Client: The target is the ASCH domain-containing protein from Pseudomonadota, and the binder is a 65-residue minibinder.
Target sequence: MMGSIDDFWLRCRARLAPDDPGDRYRVRRIGNAQKLSESLLGLIISGEKTGLFSNPDEILPRPTAAEYFVFTDFGGRPRCAVRLLEARLIRFADVGPGETACESPAARDVTAWREIHGGYWRRMREAEGGSFSEDMLLLFQRFEVIYAEPPPAG
Starting binder sequence: MFTKKEIGRIKRMGKFFADELADDPGEADYVKLFKFIAKKADKMSDEELKKYAALFKDFTKGQRH

Predicted complex (target, then binder):
Amino acid sequence: MMGSIDDFWLRCRARLAPDDPGDRYRVRRIGNAQKLSESLLGLIISGEKTGLFSNPDEILPRPTAAEYFVFTDFGGRPRCAVRLLEARLIRFADVGPGETACESPAARDVTAWREIHGGYWRRMREAEGGSFSEDMLLLFQRFEVIYAEPPPAG
Amino acid sequence: MFTKKEIGRIKRMGKFFADELADDPGEADYVKLFKFIAKKADKMSDEELKKYAALFKDFTKGQRH
Repeated sequence: MMGSIDDFWLRCRARLAPDDPGDRYRVRRIGNAQKLSESLLGLIISGEKTGLFSNPDEILPRPTAAEYFVFTDFGGRPRCAVRLLEARLIRFADVGPGETACESPAARDVTAWREIHGGYWRRMREAEGGSFSEDMLLLFQRFEVIYAEPPPAG
Repeated sequence: MFTKKEIGRIKRMGKFFADELADDPGEADYVKLFKFIAKKADKMSDEELKKYAALFKDFTKGQRH
């Protein structure tokens, strides 16, 4: 599996020559179920989703602007490579249209975004034994796709 | 190694993820596993509980949105 991702990155570098991004990249899984992964990656690859919100400590060290990531599906298969354009902490309460414009069409409206994402995080925090707060920090990440491949057959 | 409170958290996380994945037919095996964990975590060994705590931590990384 790791060799497969390295091979994916080599294909990305070859395609982007002379604008070779180099040999440094990080890996991030998109979605926590296979069908969800396919849907989210489809939106990312099509350009309909150009950002995401995550727990600030989901991946350490925290993603930062100018880093390269290979996004994988739920099974760990590489699907696209991105360059981070922006990565910053933001309170849930402070998320606005400037950030939600990067989300999928269903979540671009701030009210819809708050219901979808707030509902999910509230349920998760309660299951963990905590509570949801509007002051909760998120890591907002905006990115551009620099290379993509179709999913493998099957 | 696992307190009663920590086992309770593992059971709640099992229920939460089982509910979140319930409508995804491609993940039926995880739903079955998570329901099992939610029901039986208090009877599991420390080794099993450690494995499932790590699994749920991994599942929080793959966001639903």
Every structure and every effect discussed here is computed, and no laboratory binding measurement stands behind any of it.

Client: The first mutant carries R9H, in helix 1 of the binder. What does Arg9 touch beforehand, and what does histidine do?

Consultant: Nothing can be said of Arg9's contacts, because the model has no placement of the starting binder that it trusts. With R9H, computed binding goes down, and the starting design stays the current lead. His9 has no trusted placement either, so the contacts don't explain the drop.

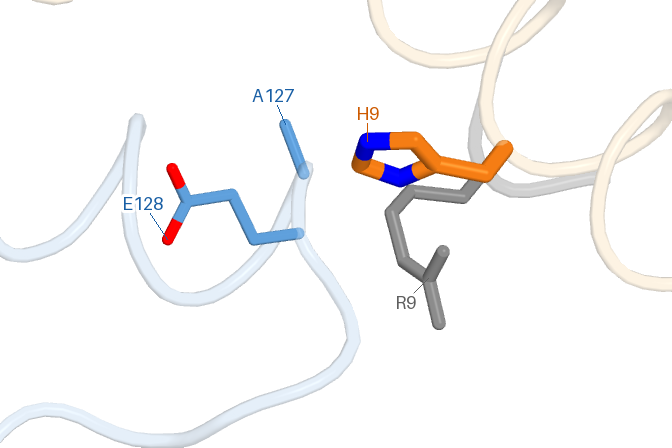
Close-up of R9H, with the old side chain in gray, the new one in orange and target residues Ala127 and Glu128 in blue. Here and below, any dashes link polar atoms that lie close in one sampled model; the discussion ignores those that don't recur across predictions.

Client: Next come four mutations at once: F16V/E20Y/E27H/K61H. Phe16 and Glu20 are in helix 1, while Glu27 and Lys61 are in loops. As before, the old residues have no reliable contacts. Does the set help?

Consultant: No, computed binding goes down, and the starting design remains the current lead. The new side chains have no dependable position on the target. With four changes made together and no interface to read, neither the set nor any single member can be explained.

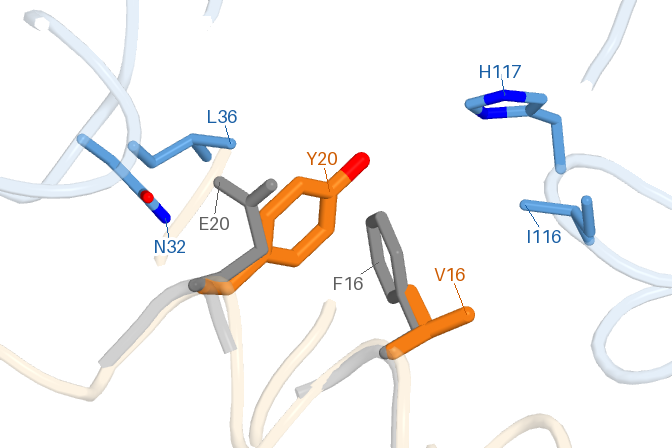
Close-up of F16V and E20Y, with the old binder laid onto the new pose and target residues Asn32, Leu36, Ile116 and His117 drawn.

Client: Take F17L, also in helix 1. It trades an aromatic ring for a smaller greasy side chain, again from a binder with no settled pose. What happens?

Consultant: Computed binding goes down here too, so the lead is unchanged. Leu17 gains no reliable contact. Losing the ring may matter, but the model shows nothing that would confirm it.

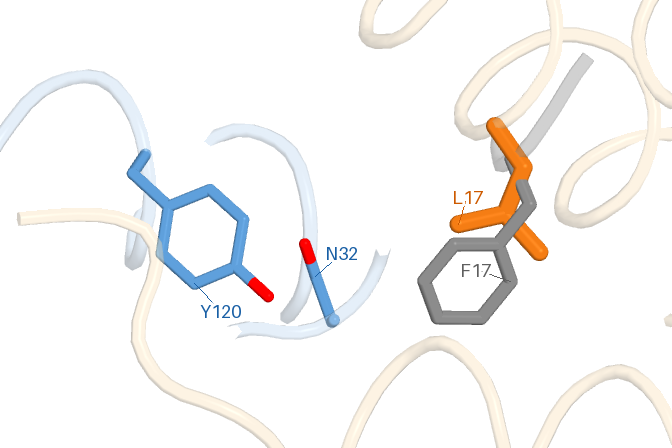
Close-up of F17L, with target residues Asn32 and Tyr120 drawn.

Client: Now the far end of the chain: D58E/Q63P/R64H/H65F. Residue 58 ends helix 3, and the others form the C-terminal tail. None of the old residues has a trusted contact. How does this mutant fare?

Consultant: Computed binding goes up by a large margin, and this mutant becomes the current lead. The model now commits to a pose. The backbone of the binder's Glu58 hydrogen-bonds with the target's Arg29, and Pro63 rests against Tyr120. His64 uses its side chain to hydrogen-bond with the backbone of Gly31 and also bonds with the target's Glu58, while its own backbone bonds with Lys49. Phe65 settles among Ile116, His117 and Tyr120, and its backbone reaches Lys49 as well. A greasy ring plausibly suits that largely aromatic patch, but the four mutations arrive together and can't be credited separately.

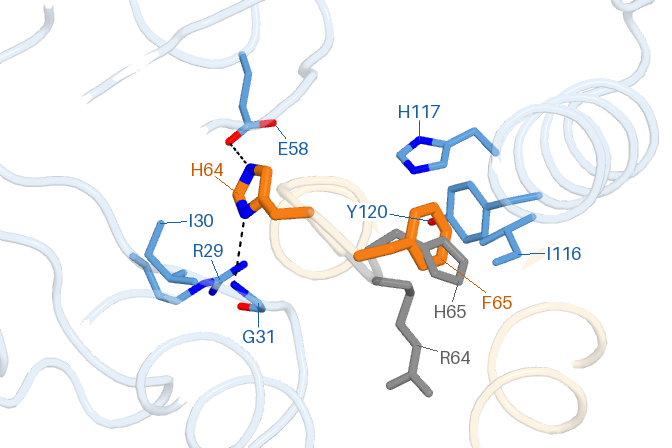
Close-up of H65F and R64H, with target residues Arg29, Ile30, Gly31, Glu58, Ile116, His117 and Tyr120 drawn.

Client: From that lead, consider R12Q/F59M/K61E/H64Y. Arg12's side chain hydrogen-bonds with the backbone of Ala127 and lies against that residue. Phe59 leans on Phe74, with a backbone bond to Asn32. Lys61 sits against the target's Glu58, with a backbone bond to Arg29. His64 has the contacts you just listed. What follows?

Consultant: Computed binding goes down drastically, and the current lead stands. All four positions lose their trusted placement. One likely contributor is K61E, which puts a negative charge where a positive one faced the target's Glu58, though the set doesn't isolate it.

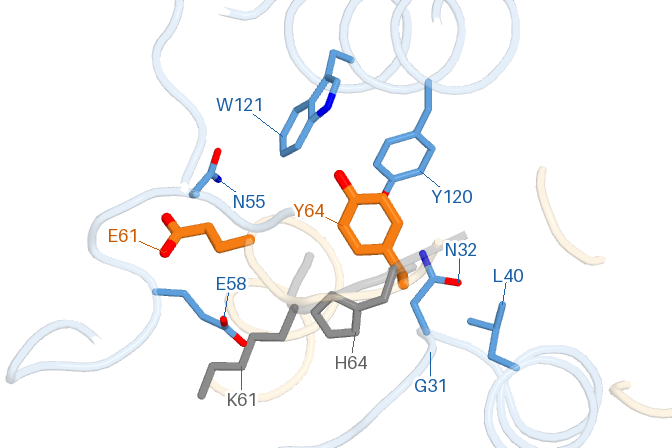
Close-up of H64Y and K61E, with target residues Gly31, Asn32, Leu40, Asn55, Glu58, Tyr120 and Trp121 drawn.

Client: A single mutation next: E27M, in the loop after helix 1. Glu27 lies against Ala33, and its side chain hydrogen-bonds with the backbone of Gln34. Is that bond worth giving up?

Consultant: By these predictions, yes. Computed binding goes up strongly, and E27M joins the current lead. Met27 touches both Ala33 and Phe74. Nearby, the side chain of the binder's Asp24 now bonds with the backbone of Gln34, and Pro63 reaches Leu40. The likely reason is that a long, uncharged, greasy side chain suits Phe74 better than a charged one.

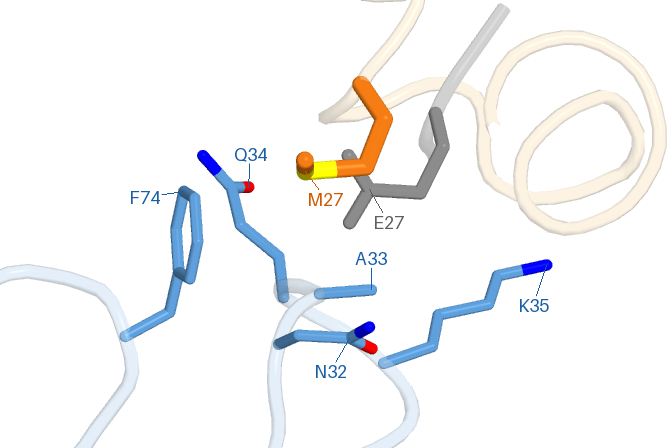
Close-up of E27M, with target residues Asn32, Ala33, Gln34, Lys35 and Phe74 drawn.

Client: Try F16L/E20L/L21G/P63I on the new lead. Phe16 covers Tyr120, Arg123, Met124 and Ala127. Glu20 forms a salt bridge with Arg123, Leu21 only grazes Asn32 and Ala33, and Pro63 rests on Ile30, Leu40 and Leu52. What does the model say?

Consultant: Computed binding goes down heavily, so the lead is kept. Leu16 holds on to Arg123, Met124 and Ala127 but not Tyr120. Leu20 has only a glancing touch on Arg123, Gly21 has no lasting contact, and Ile63 is reduced to light contacts around Asn32 and Leu40. Asp19 picks up a salt bridge with Arg123. Removing the negative charge of Glu20 may hurt, but it is one change among four.

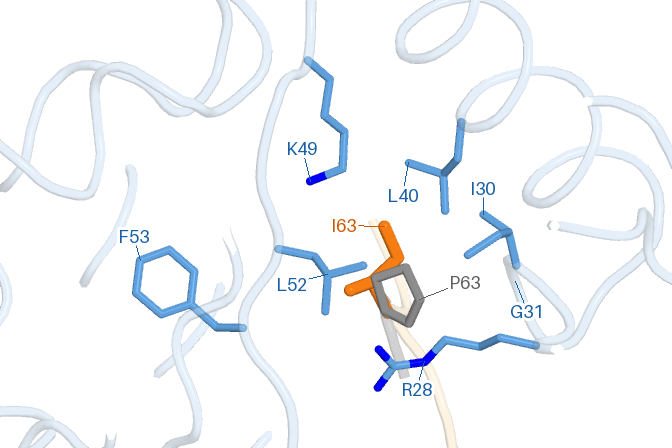
Close-up of P63I, with target residues Arg28, Ile30, Gly31, Leu40, Lys49, Leu52 and Phe53 drawn.

Client: R12S isolates position 12. Arg12 still lies against Ala127 and bonds with its backbone. How much does the short serine cost?

Consultant: Very little: computed binding is essentially level, and the current lead keeps its place. Ser12 still touches Ala127 but loses the hydrogen bond. Elsewhere, Arg9 now meets Gly129 and Phe59 meets Asn32, which may make up for the loss.

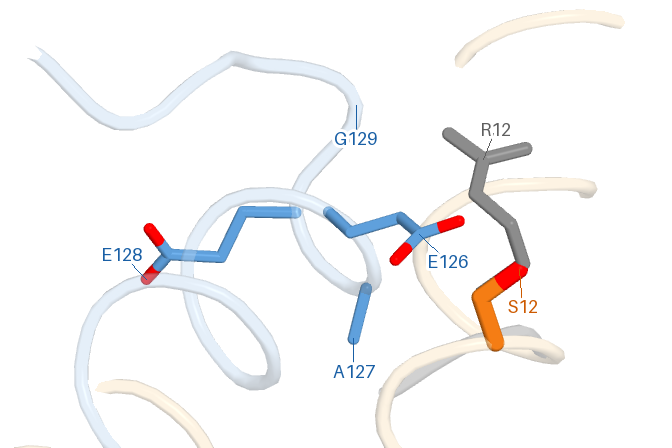
Close-up of R12S, with target residues Glu126, Ala127, Glu128 and Gly129 drawn.

Client: P63T does the same for position 63, where Pro63 sits against Ile30, Leu40 and Leu52. Can threonine replace it?

Consultant: Not without a price. Computed binding goes down, and proline stays in the lead. Thr63 barely meets Asn32, and His64 loses a hydrogen bond to Tyr120. Two gains don't rescue it: Arg9's side chain bonds with the backbone of Glu128, and Glu20 touches Tyr120. A more polar side chain probably fits poorly beside isoleucine and two leucines.

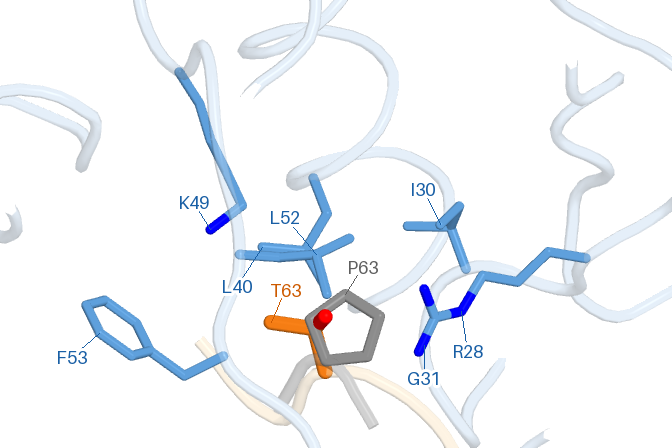
Close-up of P63T, with target residues Arg28, Ile30, Gly31, Leu40, Lys49, Leu52 and Phe53 drawn.

Client: Another group: R9K/M27V/E58D/G62Q. Arg9 pairs with Glu128 through a salt bridge, and Met27 covers Ala33 and Phe74. The binder's Glu58 makes its backbone bond to Arg29, and Gly62 makes one to the target's Glu58. Each swap looks modest, so does the mutant hold?

Consultant: It doesn't. Computed binding goes down steeply, and the current lead survives. No trusted placement remains for any of the four residues. Valine is shorter than methionine and may fill less space near Phe74, but nothing here separates M27V from its companions.

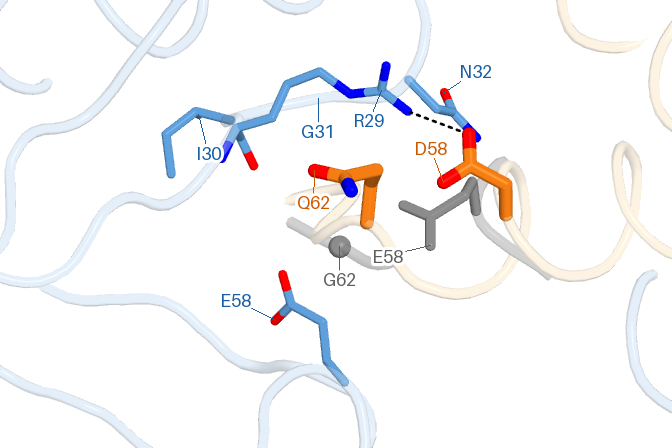
Close-up of G62Q and E58D, with target residues Arg29, Ile30, Gly31, Asn32 and Glu58 drawn.

Client: Then Y30W, in helix 2. Tyr30 rests against Phe74. Does a larger ring change anything?

Consultant: Hardly. Computed binding stays about where it was, and the lead is retained. Trp30 still meets Phe74, while Pro63 loses its contact with Leu40. Both side chains are large and aromatic, which probably explains why the swap is tolerated.

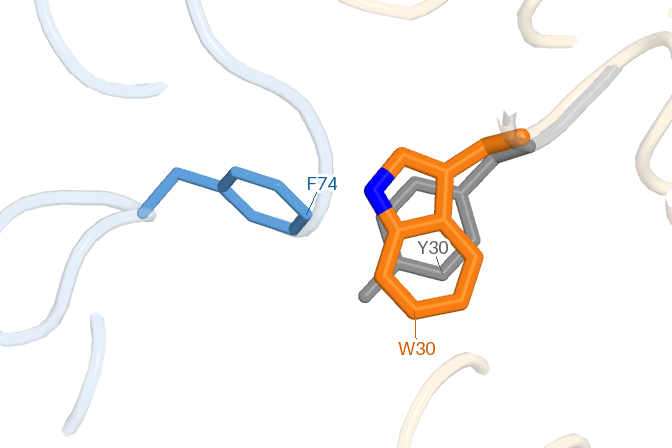
Close-up of Y30W, with target residue Phe74 drawn.

Client: F16L now comes by itself. Phe16 spans Tyr120, Arg123, Met124 and Ala127. What does leucine keep?

Consultant: Leu16 keeps Met124 and Ala127, and computed binding doesn't shift noticeably. The current lead stays. Met13 trades its contact with Glu128 for one with Met124. Leucine is still greasy and fairly bulky, so the aromatic ring doesn't seem essential here.

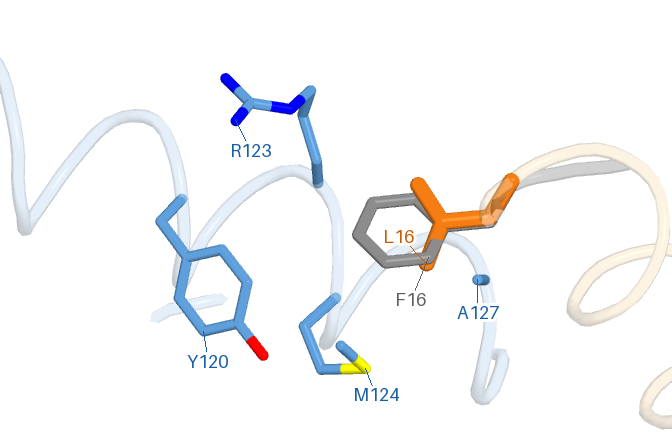
Close-up of F16L, with target residues Tyr120, Arg123, Met124 and Ala127 drawn.

Client: F16T goes at the same spot from the same lead, with the same four contacts at stake. Is threonine enough?

Consultant: Far from it: computed binding goes down sharply, and Phe16 remains. Thr16 touches only Ala127. The backbone of Thr60 gains a bond with Tyr120, but Pro63 loses Leu40 and Leu52. Threonine is smaller and more polar than phenylalanine or leucine, which likely leaves this greasy contact underfilled.

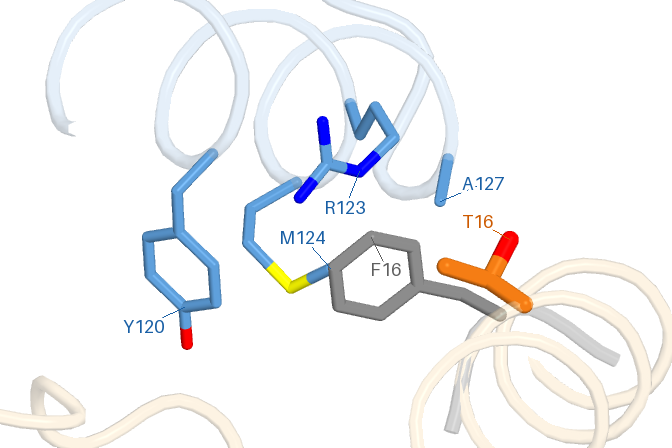
Close-up of F16T, with target residues Tyr120, Arg123, Met124 and Ala127 drawn.

Client: K61L tests the tail. Lys61 lies against the target's Glu58 and Ile59. Would a greasy residue do better?

Consultant: Computed binding goes down, so lysine stays in the lead. Leu61 touches Asn55 and Glu58, and Phe59 gains Asn32. However, the backbone bonds from the binder's Glu58 to Arg29 and from Gly62 to the target's Glu58 both vanish, as does Pro63's contact with Ile30. Lysine's positive charge probably suits the acidic Glu58 better than leucine does.

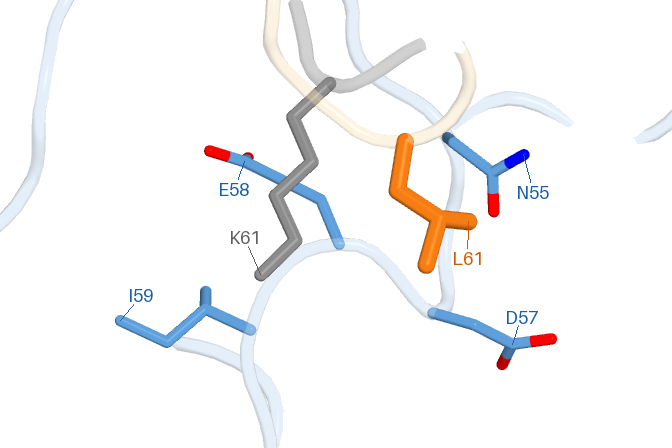
Close-up of K61L, with target residues Asn55, Asp57, Glu58 and Ile59 drawn.

Client: K50I is in helix 3, where Lys50 has no lasting contact with the target. Can a mutation there matter?

Consultant: It does in the model. Computed binding goes up, and K50I enters the current lead. Ile50 doesn't touch the target either; the one new contact is Glu20 against Tyr120. The contacts don't really explain the gain.

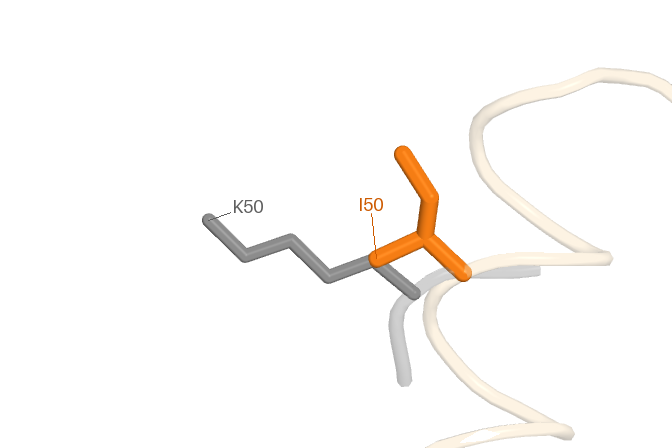
Close-up of K50I, where no target residue is close enough to be drawn.

Client: On this updated lead, M27T revisits position 27. Met27 now touches Ala33, Gln34 and Phe74. How does threonine compare?

Consultant: Computed binding goes down by a wide margin, and Met27 is kept. Thr27 still meets Ala33 and Phe74 but not Gln34, and Glu20 loses Tyr120. A shorter, more polar side chain probably covers this site less well.

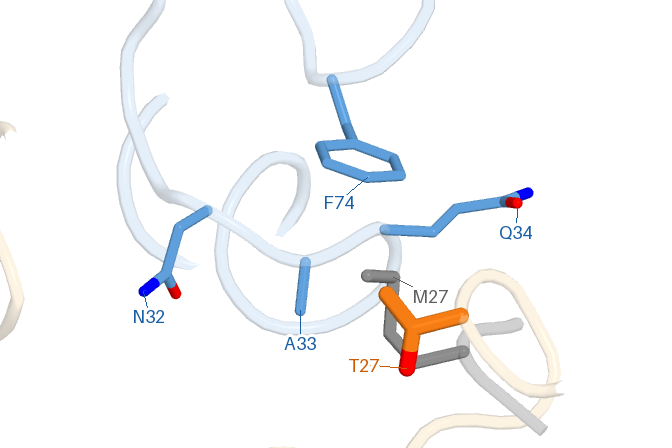
Close-up of M27T, with target residues Asn32, Ala33, Gln34 and Phe74 drawn.

Client: F16H keeps a ring at position 16 but makes it polar. Phe16 still covers Tyr120, Arg123, Met124 and Ala127. Does the ring suffice?

Consultant: It doesn't. Computed binding goes down severely, the trusted placement of residue 16 disappears, and the lead stands. Beside the result for leucine, this suggests that greasy character counts for more than aromaticity.

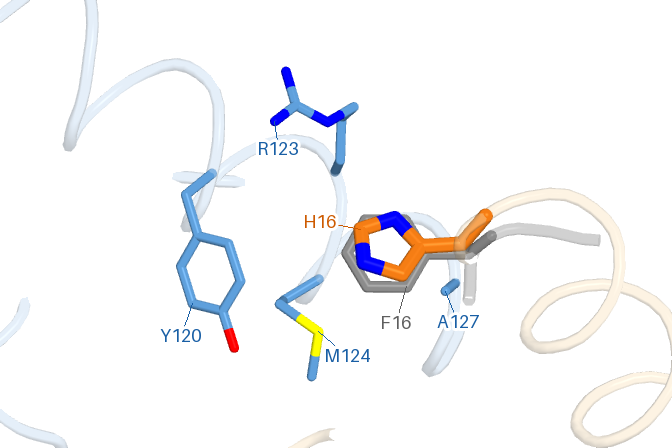
Close-up of F16H, with target residues Tyr120, Arg123, Met124 and Ala127 drawn.

Client: G26N sits in the same loop as Met27. Gly26 only brushes Gln34. Does a side chain there add something?

Consultant: It adds contact but not predicted strength. Asn26 lies more fully against Gln34, and Phe59 gains Asn32, yet computed binding goes down and glycine stays. Glu20 loses Tyr120, which may be part of the cost.

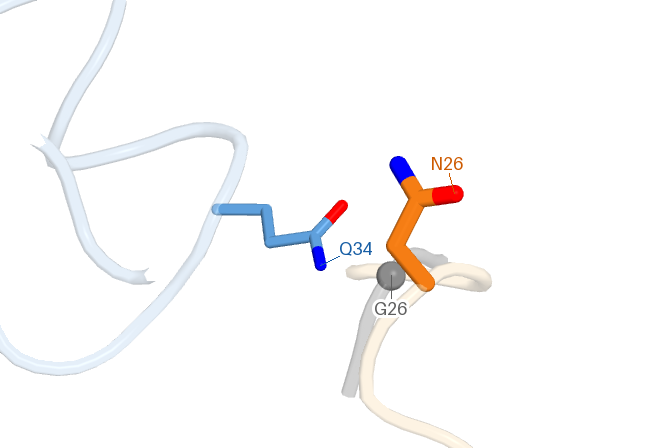
Close-up of G26N, with target residue Gln34 drawn.

Client: Which design leads overall?

Consultant: The one that entered with K50I. It carries D58E/Q63P/R64H/H65F, E27M and K50I, and its computed binding is far above the start's.
Final binder sequence: MFTKKEIGRIKRMGKFFADELADDPGMADYVKLFKFIAKKADKMSDEELIKYAALFKEFTKGPHF

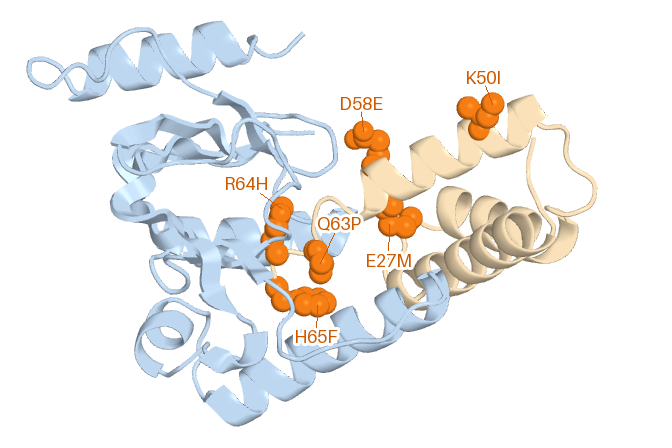
The whole final complex, with the target in pale blue, the binder in pale orange and the side chains that differ from the start shown as orange spheres.

Client: So what does this target want from a binder?

Consultant: The predictions favor a greasy helix 1 face, a greasy loop contact and a well-placed tail. At position 16, against Tyr120, Arg123, Met124 and Ala127, use phenylalanine or leucine; avoid threonine and histidine. At 27, near Ala33 and Phe74, methionine is favored over glutamate and threonine. Valine fails there only in a group, so its own effect is open. At 30, either tyrosine or tryptophan serves against Phe74.

In the tail, keep proline at 63 rather than threonine, and lysine at 61 near the target's Glu58 rather than leucine. His64 and Phe65 make many of the tail's contacts, but they arrive together with two other mutations, so their separate worth is unknown.

Charge also has a place. Glu20 pairs with Arg123, and Arg9 lies by Glu128, though neither is tested alone in the settled pose. Arg12 can become serine at little predicted cost. Keep glycine at 26, since extra contact there doesn't help. Isoleucine at 50 is favored for reasons the contacts don't show.